# Interface swaps in a nanobody designed against ClpS

The target is the Clp protease adaptor ClpS from Bacteroidota.

Target sequence: MIFYNSIKDYENPKRQYEEEVLVLEDTDDVYKLIVHNDDVHTFDYVIDSLVEICKHTLEQAEQCTILIHYKGKCTVKTGSMELLKPMHEKLISRELTSEIV

Starting nanobody, numbered sequentially rather than by an antibody scheme: EVQLVESGGGVVQPGGSLRLSCAASGFTLGAHTMSWVRQAPGKGPEWVSWIFAVLGTTFYADSVKGRFTISRDNSKNTLYLQMNSLRPEDTALYYCARDVPWSGKRPLNYSSQGTLVTVSS

Co-folded model of the target and the binder:
Amino acid sequence: MIFYNSIKDYENPKRQYEEEVLVLEDTDDVYKLIVHNDDVHTFDYVIDSLVEICKHTLEQAEQCTILIHYKGKCTVKTGSMELLKPMHEKLISRELTSEIV
Amino acid sequence: EVQLVESGGGVVQPGGSLRLSCAASGFTLGAHTMSWVRQAPGKGPEWVSWIFAVLGTTFYADSVKGRFTISRDNSKNTLYLQMNSLRPEDTALYYCARDVPWSGKRPLNYSSQGTLVTVSS
């Protein structure tokens, strides 16, 4: 859900509350977790990281890692900020280059 | 103990063929990304081919595409490189390696003897 002018939303708190409840029940697949290529890691290290952190199957992780190599980056997960933020933090702790957009 | 032993190199004329073998011990070859690396005299290492564990997808450097074929036999724990239409610039010491640097820039930590391929008339 895209929030509109927050001043007007605060002037109608019941409507804003109902929208927040609906947002919690709607899909929150507005964000993308992206991993970028680097000069440090190996294919198997990245594949293992995507399986462990992003819960890829081995096949998904292999495909994403190949895309990162050839295209420079790959979206490895989509979802809410609540879902993606812990994944992003774990990728960073493994010294991988990731971002949420 | 992890070991990789290369064989099958030799002297061959331009246009000829060789098949390299890499016998692995101490690990399951089919569970890892495997590669062939070559180092020509006075040059740095070049990753010429690799094969991924799960899908068996293969990749080749532009310099060898269409001429070289990587394969594996998991029952023999052995990696192969079939080299066809060989050229003098393919002359190098050839190694197999477990895994591949993601950018292709870092040397791997394993040391092996390699197998020498010389292409000359």

All structures and outcomes described here are computational predictions of the interface, not measurements.

## The binder's CDR3 loop and its surroundings

Trial 1 is V100L+P101M. Binder V100 lies against target F43 and shares a backbone hydrogen bond with it, while binder P101 grazes target H41, T42 and F43. Relative to the starting design, the initial reference, the pair gives an equivalent predicted binder and is not kept. L100 preserves the valine's contacts, M101 reaches target V40, and binder T57 meets target I66. The added nonpolar contact apparently brings little.

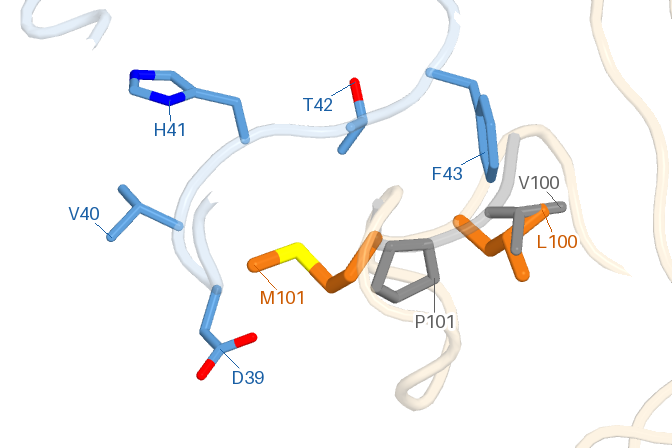
V100L+P101M beside target D39 to F43, with old side chains gray, new ones orange and target residues blue. In every panel, a dashed line is a polar contact in that particular model; some don't hold up in repeat predictions, and the text doesn't count them.

Trial 2 is L29V+W102S. Binder L29 has no stable target contact, whereas W102 spreads over target N37, D38, H41 to F43, V46, I68 and H69. When binding is computed, the pair helps, and this variant becomes the reference. S102 retains backbone bonds to target H41 and H69 and adds hydrogen bonds to N37 and the backbone of D38 and H41, although binder S103 loses its bond to target D39. A small hydroxyl may suit this polar loop better than an indole, though V29, still off the interface, could contribute indirectly.

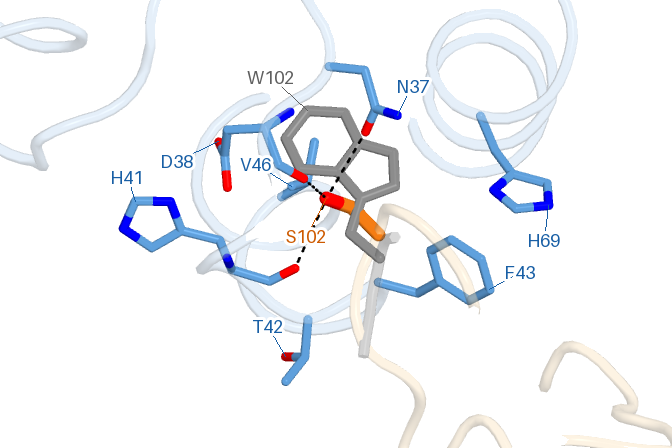
W102S among target N37, D38, H41, F43 and H69.

Trial 3 is T57E+G104R. Binder T57 rests on target I66, and G104 brushes target H69. The predicted call is far worse, so the reference stands. No reliable complex emerges to explain this. Glutamate may be repelled near target E62, or arginine may disturb a turn that needs glycine.

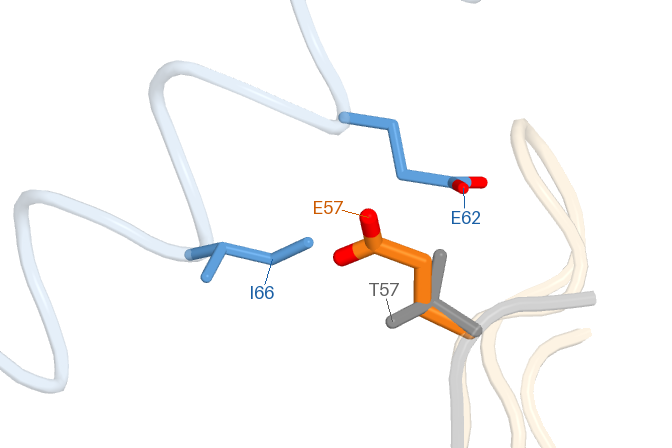
T57E overlaid on the earlier pose, near target E62 and I66.

Trial 4 is W50T+P101L. Binder W50 contacts target F43, and P101 only skims target H41 to F43. With these swaps, the binder is predicted to grip the target better, and both are carried forward. T50 still touches target F43, and L101 covers target D39 and T42. Binder T33, W47 and L55 gain contact with target F43, H69 and L58, respectively, while backbone bonds to target E62 and the contact of binder T57 with target I66 disappear. Removing the bulky indole may let the binding face resettle.

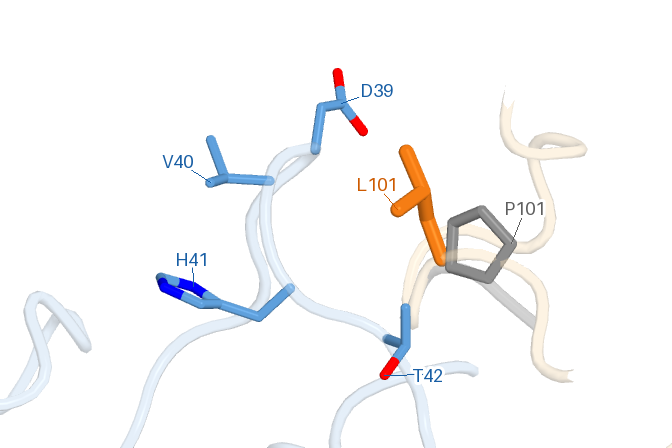
P101L next to target D39, V40, H41 and T42.

## Binder position 55 and the target helix around E62

Trial 5 is T50V+L55R. Binder T50 touches target F43, and L55 lies along target L58, E59 and E62. Set against the reference, the variant has inferior predicted binding and is dropped. V50 keeps its contact, and R55 forms a salt bridge with target E62, but binder F59 leaves target F43, H69 and Y70. The new charge pair probably does not repay the lost aromatic packing.

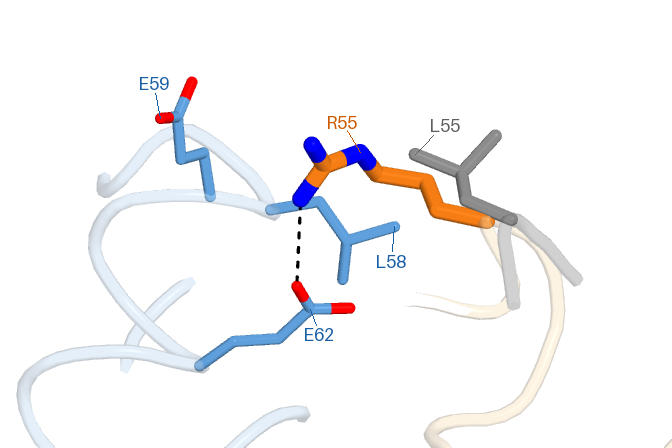
L55R by target L58, E59 and E62, with the old binder overlaid on the new pose.

Trial 6 is L55F+G104I. Binder L55 sits on target L58, E59 and E62, and G104 lies at the edge of target H69. Relative to the reference, the pair makes a much poorer predicted binder and is discarded. The binder cannot be placed with confidence. As in trial 3, G104 is replaced, which suggests limited room there, but the phenyl ring may also fit badly.

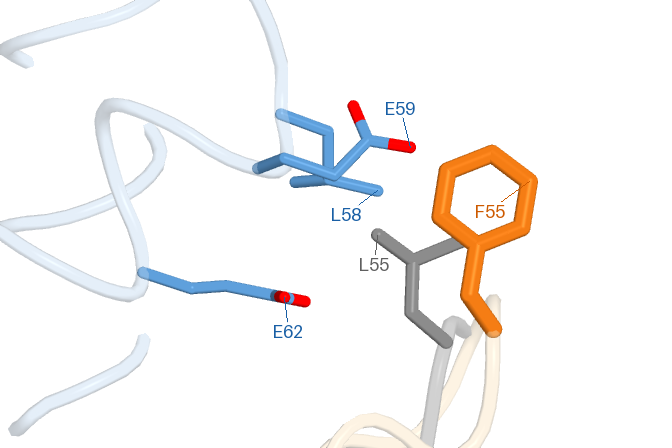
L55F alongside target L58, E59 and E62.

Trial 7 is L55Y+D99I. Binder L55 has the same helix contacts, while D99 hydrogen-bonds to target T42 and the backbone of F43 and D44, close to the like charge of D44. In the computed evaluation, the pair hurts binding severely and is not kept. No dependable pose results. Isoleucine removes the repulsion but also the side-chain hydrogen bonds, which may matter more; the tyrosine's share is unknown.

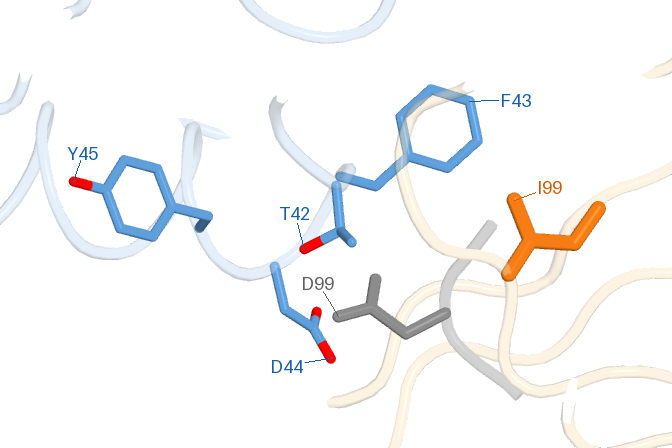
D99I overlaid on the earlier pose, near target T42 to Y45.

## Around target F43

Trial 8 is V100G+S102F. Binder V100 holds target F43 by packing and a backbone bond, and S102 hydrogen-bonds to target N37, D38, H41 and H69. The predicted call is worse, leaving the reference unchanged. G100 hardly reaches the target, and F102 leans on target N37 and F43 without the serine's bonds. Binder residues 53 to 55 gain backbone bonds to target E62, which seemingly cannot offset the losses in CDR3.

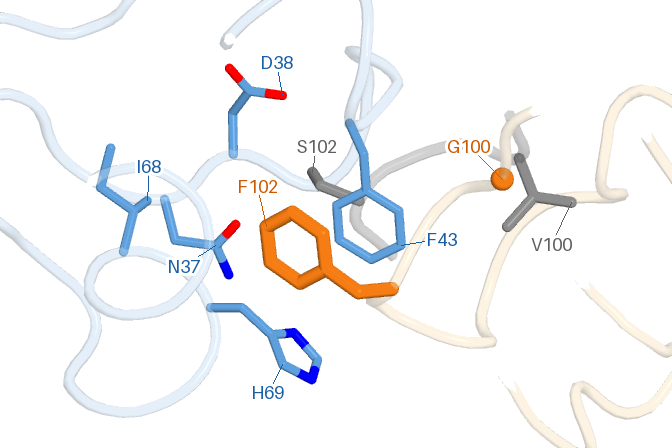
V100G+S102F by target N37, D38, F43 and H69, with the old binder overlaid on the new pose.

Trial 9 is T50A+L101P. Binder T50 contacts target F43, and L101 covers target D39 and T42. With this pair, the modelled grip on the target improves, giving a new reference. A50 largely withdraws from target F43, the restored P101 meets target D39 and V40, and binder S103 gains a backbone bond with target D38. Binder D99 loses its bonds to target T42 and D44 but escapes the latter's charge. This design differs from that of trial 2 only by W50A, so the combined gain of trials 4 and 9 traces to position 50, perhaps because less bulk lets its neighbors seat better.

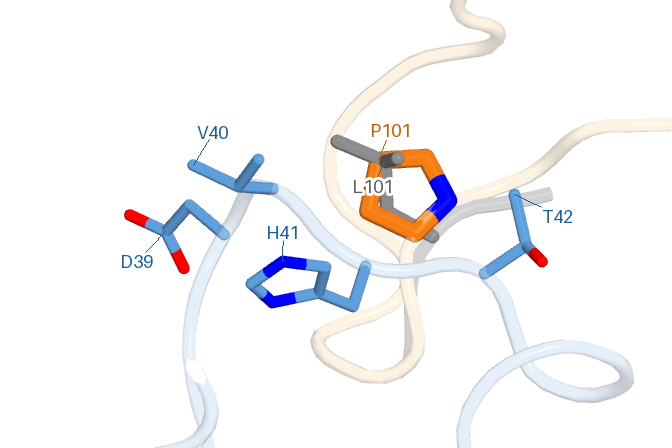
L101P next to target D39, V40, H41 and T42.

Trial 10 is T33I+F52L. Binder T33 touches target F43 and hydrogen-bonds to D44, while binder F52 nestles among target F43, I47, E62, T65 and I66. Set against the reference, the variant is predicted to be far inferior and is dropped. Its placement is uncertain. Isoleucine lacks the threonine hydroxyl, and leucine offers less surface than a ring, so either loss could be responsible.

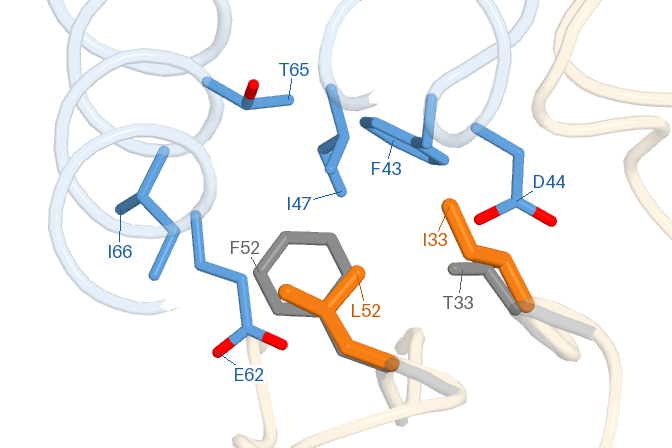
T33I+F52L overlaid on the earlier pose, near target F43, D44, I47 and I66.

Trial 11 is V100G+G104A. Binder V100 packs and pairs backbones with target F43, and G104 is in marginal contact with target H69. Relative to the reference, the swaps make a much poorer predicted binder and are not kept. The pose moves: G100 loses the backbone bond, A104 has no lasting contact, and binder W47 and L55 leave target H69 and L58. Glycine at 100 may loosen the loop, while even a methyl at 104 may alter its shape.

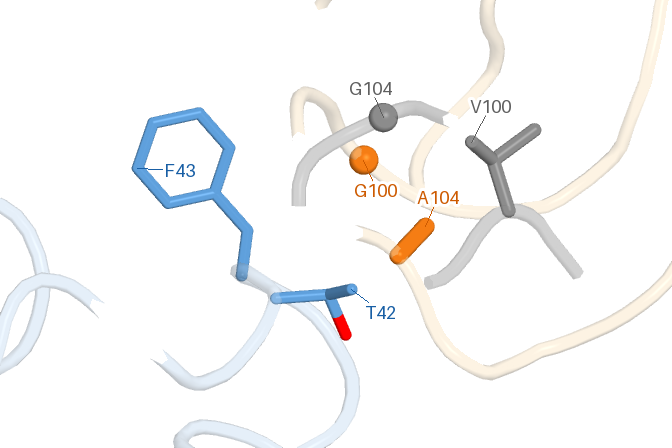
V100G+G104A by target T42 and F43, with the old binder overlaid on the new pose.

Trial 12 is H32Y+V100L. Binder H32 grazes target D44, and V100 holds target F43. Computed binding is hurt badly, and the reference stays. In a displaced pose, Y32 remains peripheral, L100 touches target F43 without the backbone bond, and binder F59 and Y60 lose target Y70. Since V100L is part of a neutral pair in trial 1, the cause may be the tyrosine or a refitted interface with less room for leucine.

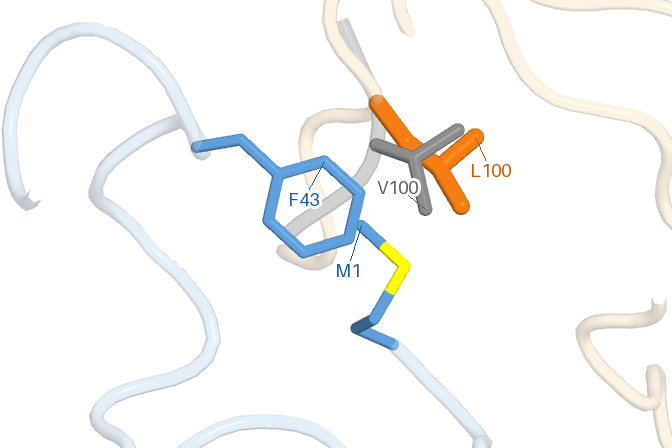
V100L by target M1 and F43, with the old binder overlaid on the new pose.

## Target N37 to D44 and the adjoining surface

Trial 13 is T33M+R106G. Binder T33 contacts target F43 and hydrogen-bonds to D44, whereas binder R106 has no persistent partner on the target. The predicted call is far worse, and neither swap is retained. There is no trustworthy pose to inspect. Loss of the hydroxyl facing target D44 would fit trial 10, although glycine could also destabilize CDR3.

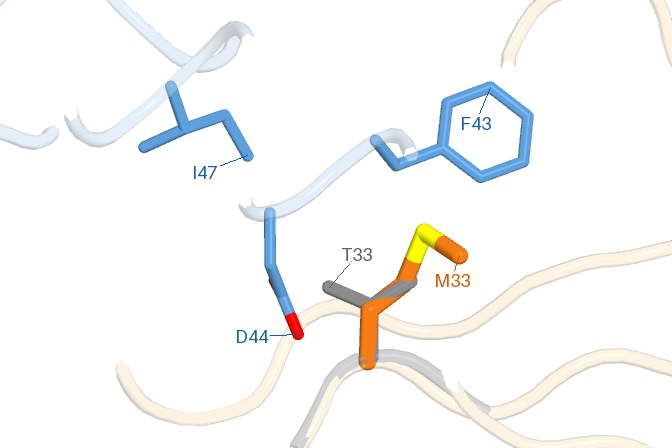
T33M overlaid on the earlier pose, near target F43, D44 and I47.

Trial 14 is T57I+S102G. Binder T57 now hydrogen-bonds to target E62, and S102 to target N37, H41 and H69. With these swaps, the binder is expected to grip the target far worse, so the reference holds. The new contacts are unresolved. Each swap removes a hydroxyl, and the result suggests that smallness alone may not suffice at position 102.

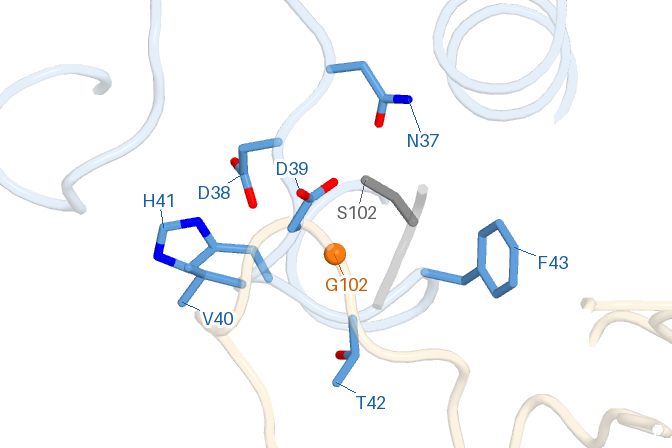
S102G overlaid on the earlier pose, along target N37 to F43.

Trial 15 is F52W+S102K. Binder F52 spans the target helices between F43 and I66, and binder S102 sits against target N37, H41, F43 and H69. Set against the reference, the variant shows greatly inferior predicted binding and is discarded. No convincing arrangement is found. Both swaps enlarge closely surrounded residues, making crowding a plausible cause.

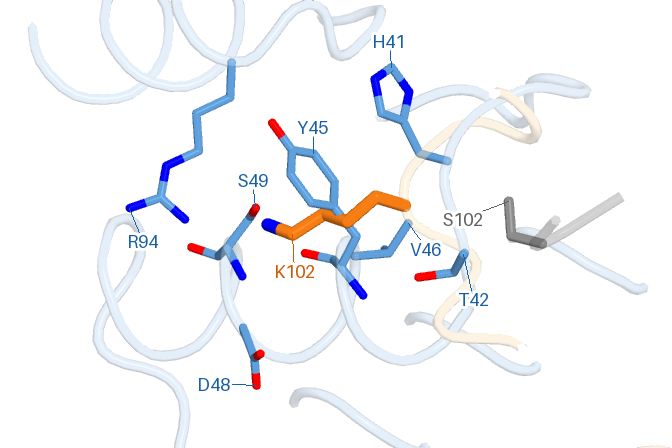
S102K overlaid on the earlier pose, with target H41, T42, Y45, V46 and D48.

Trial 16 is T33K+P101V. Binder T33 engages target F43 and D44, and P101 rests on target D39 and V40. Relative to the reference, the pair yields a much poorer predicted binder and is dropped. The binding mode is undefined. Lysine could in principle pair with target D44, but may be too long for the site; losing proline's rigidity may also matter.

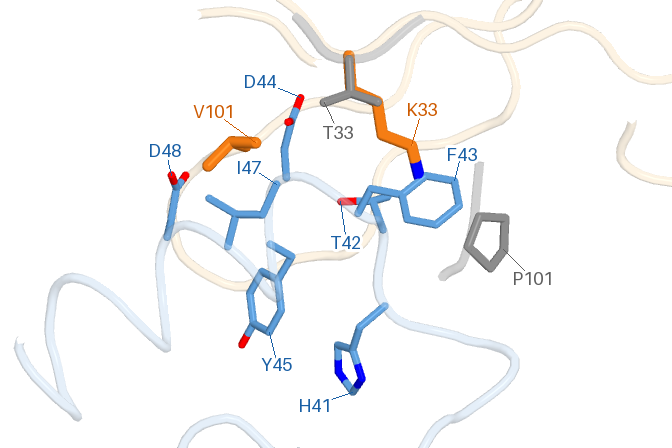
T33K+P101V overlaid on the earlier pose, near target H41, T42, F43, D44 and I47.

Trial 17 is D99Y+S103D. Binder D99 now only brushes target T42, while S103 hydrogen-bonds to target N37, D38 and D39. On evaluation, the pair greatly hurts predicted binding and is not kept. Without a reliable structure, the reason is conjectural: aspartate would face the like charges of target D38 and D39, and tyrosine may be too large beside target T42.

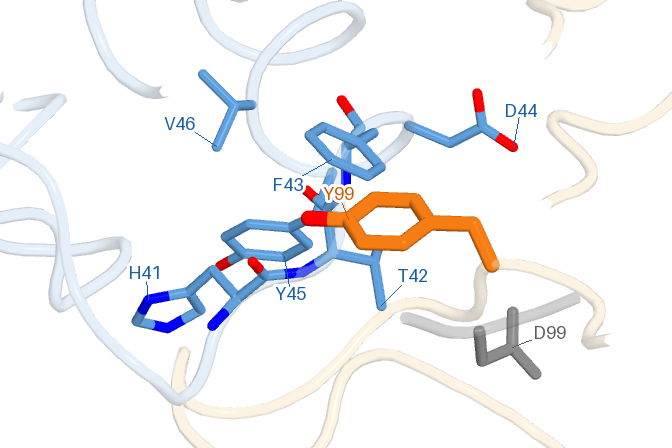
D99Y overlaid on the earlier pose, along target H41 to V46.

Trial 18 is P101Y+K105M. Binder P101 contacts target D39 and V40, and K105 forms a salt bridge with target D39. The predicted call is worse, and the reference remains. Y101 lies over target V40, H41 and T42, M105 makes no steady contact, and binder D99 regains bonds to target T42 and D44 along with the nearby like charge. Releasing target D39 from both swapped positions is a likely cost.

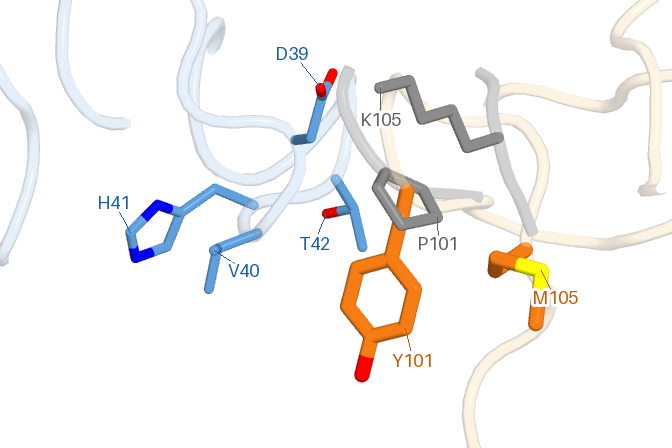
P101Y+K105M beside target D39, V40, H41 and T42.

Trial 19 is F52Y+S103R. Binder F52 lies among target F43, I47, E62, T65 and I66, and S103 bonds along target N37 to D39. With this pair, the predicted grip is far worse, and neither swap is kept. The complex cannot be modelled confidently. The tyrosine hydroxyl may be hard to bury, or arginine may be too bulky for the target loop despite its complementary charge.

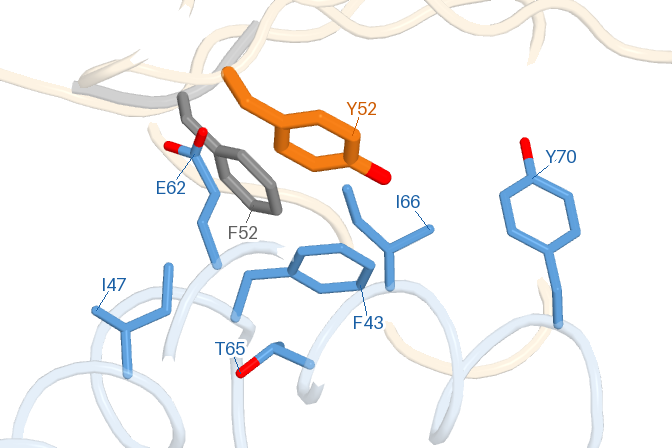
F52Y among target F43, I47, E62, T65, I66 and Y70.

## The whole interface

The best design is that of trial 9, which carries L29V+W50A+W102S. Its predicted binding is far better than that of the starting nanobody, and its interface is modelled with moderate confidence.

Final sequence: EVQLVESGGGVVQPGGSLRLSCAASGFTVGAHTMSWVRQAPGKGPEWVSAIFAVLGTTFYADSVKGRFTISRDNSKNTLYLQMNSLRPEDTALYYCARDVPSSGKRPLNYSSQGTLVTVSS

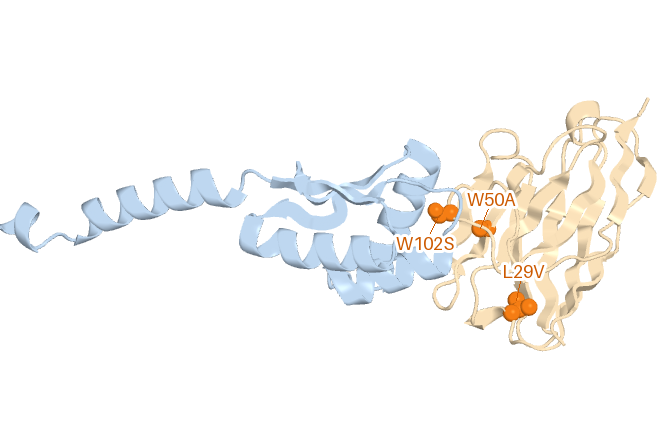
The final complex, with the target pale blue, the binder pale orange and side chains that differ from the start as orange spheres.

The predictions favor a binder that surrounds target F43 with nonpolar side chains, here W47, F52, F59 and V100, while keeping position 50 small. Binder F52 and F59 extend this packing to target I66, and binder V54 and L55 cover target L58. At the polar margins, they favor short hydroxyl side chains: T33 facing target D44, T57 facing target E62, and S102 and S103 along the target loop from N37 to H41. Binder K105 supplies a positive partner for target D39.

The predictions disfavor variants that replace these hydroxyl residues, alter binder F52 or G104, put glycine at 100, or place larger side chains at 55 or 99. Adding a positive charge near a target acid is not enough by itself to secure a predicted gain. Because the swaps come in pairs, these cautions are firmest where the pattern recurs with different partners, as at binder T33 and G104.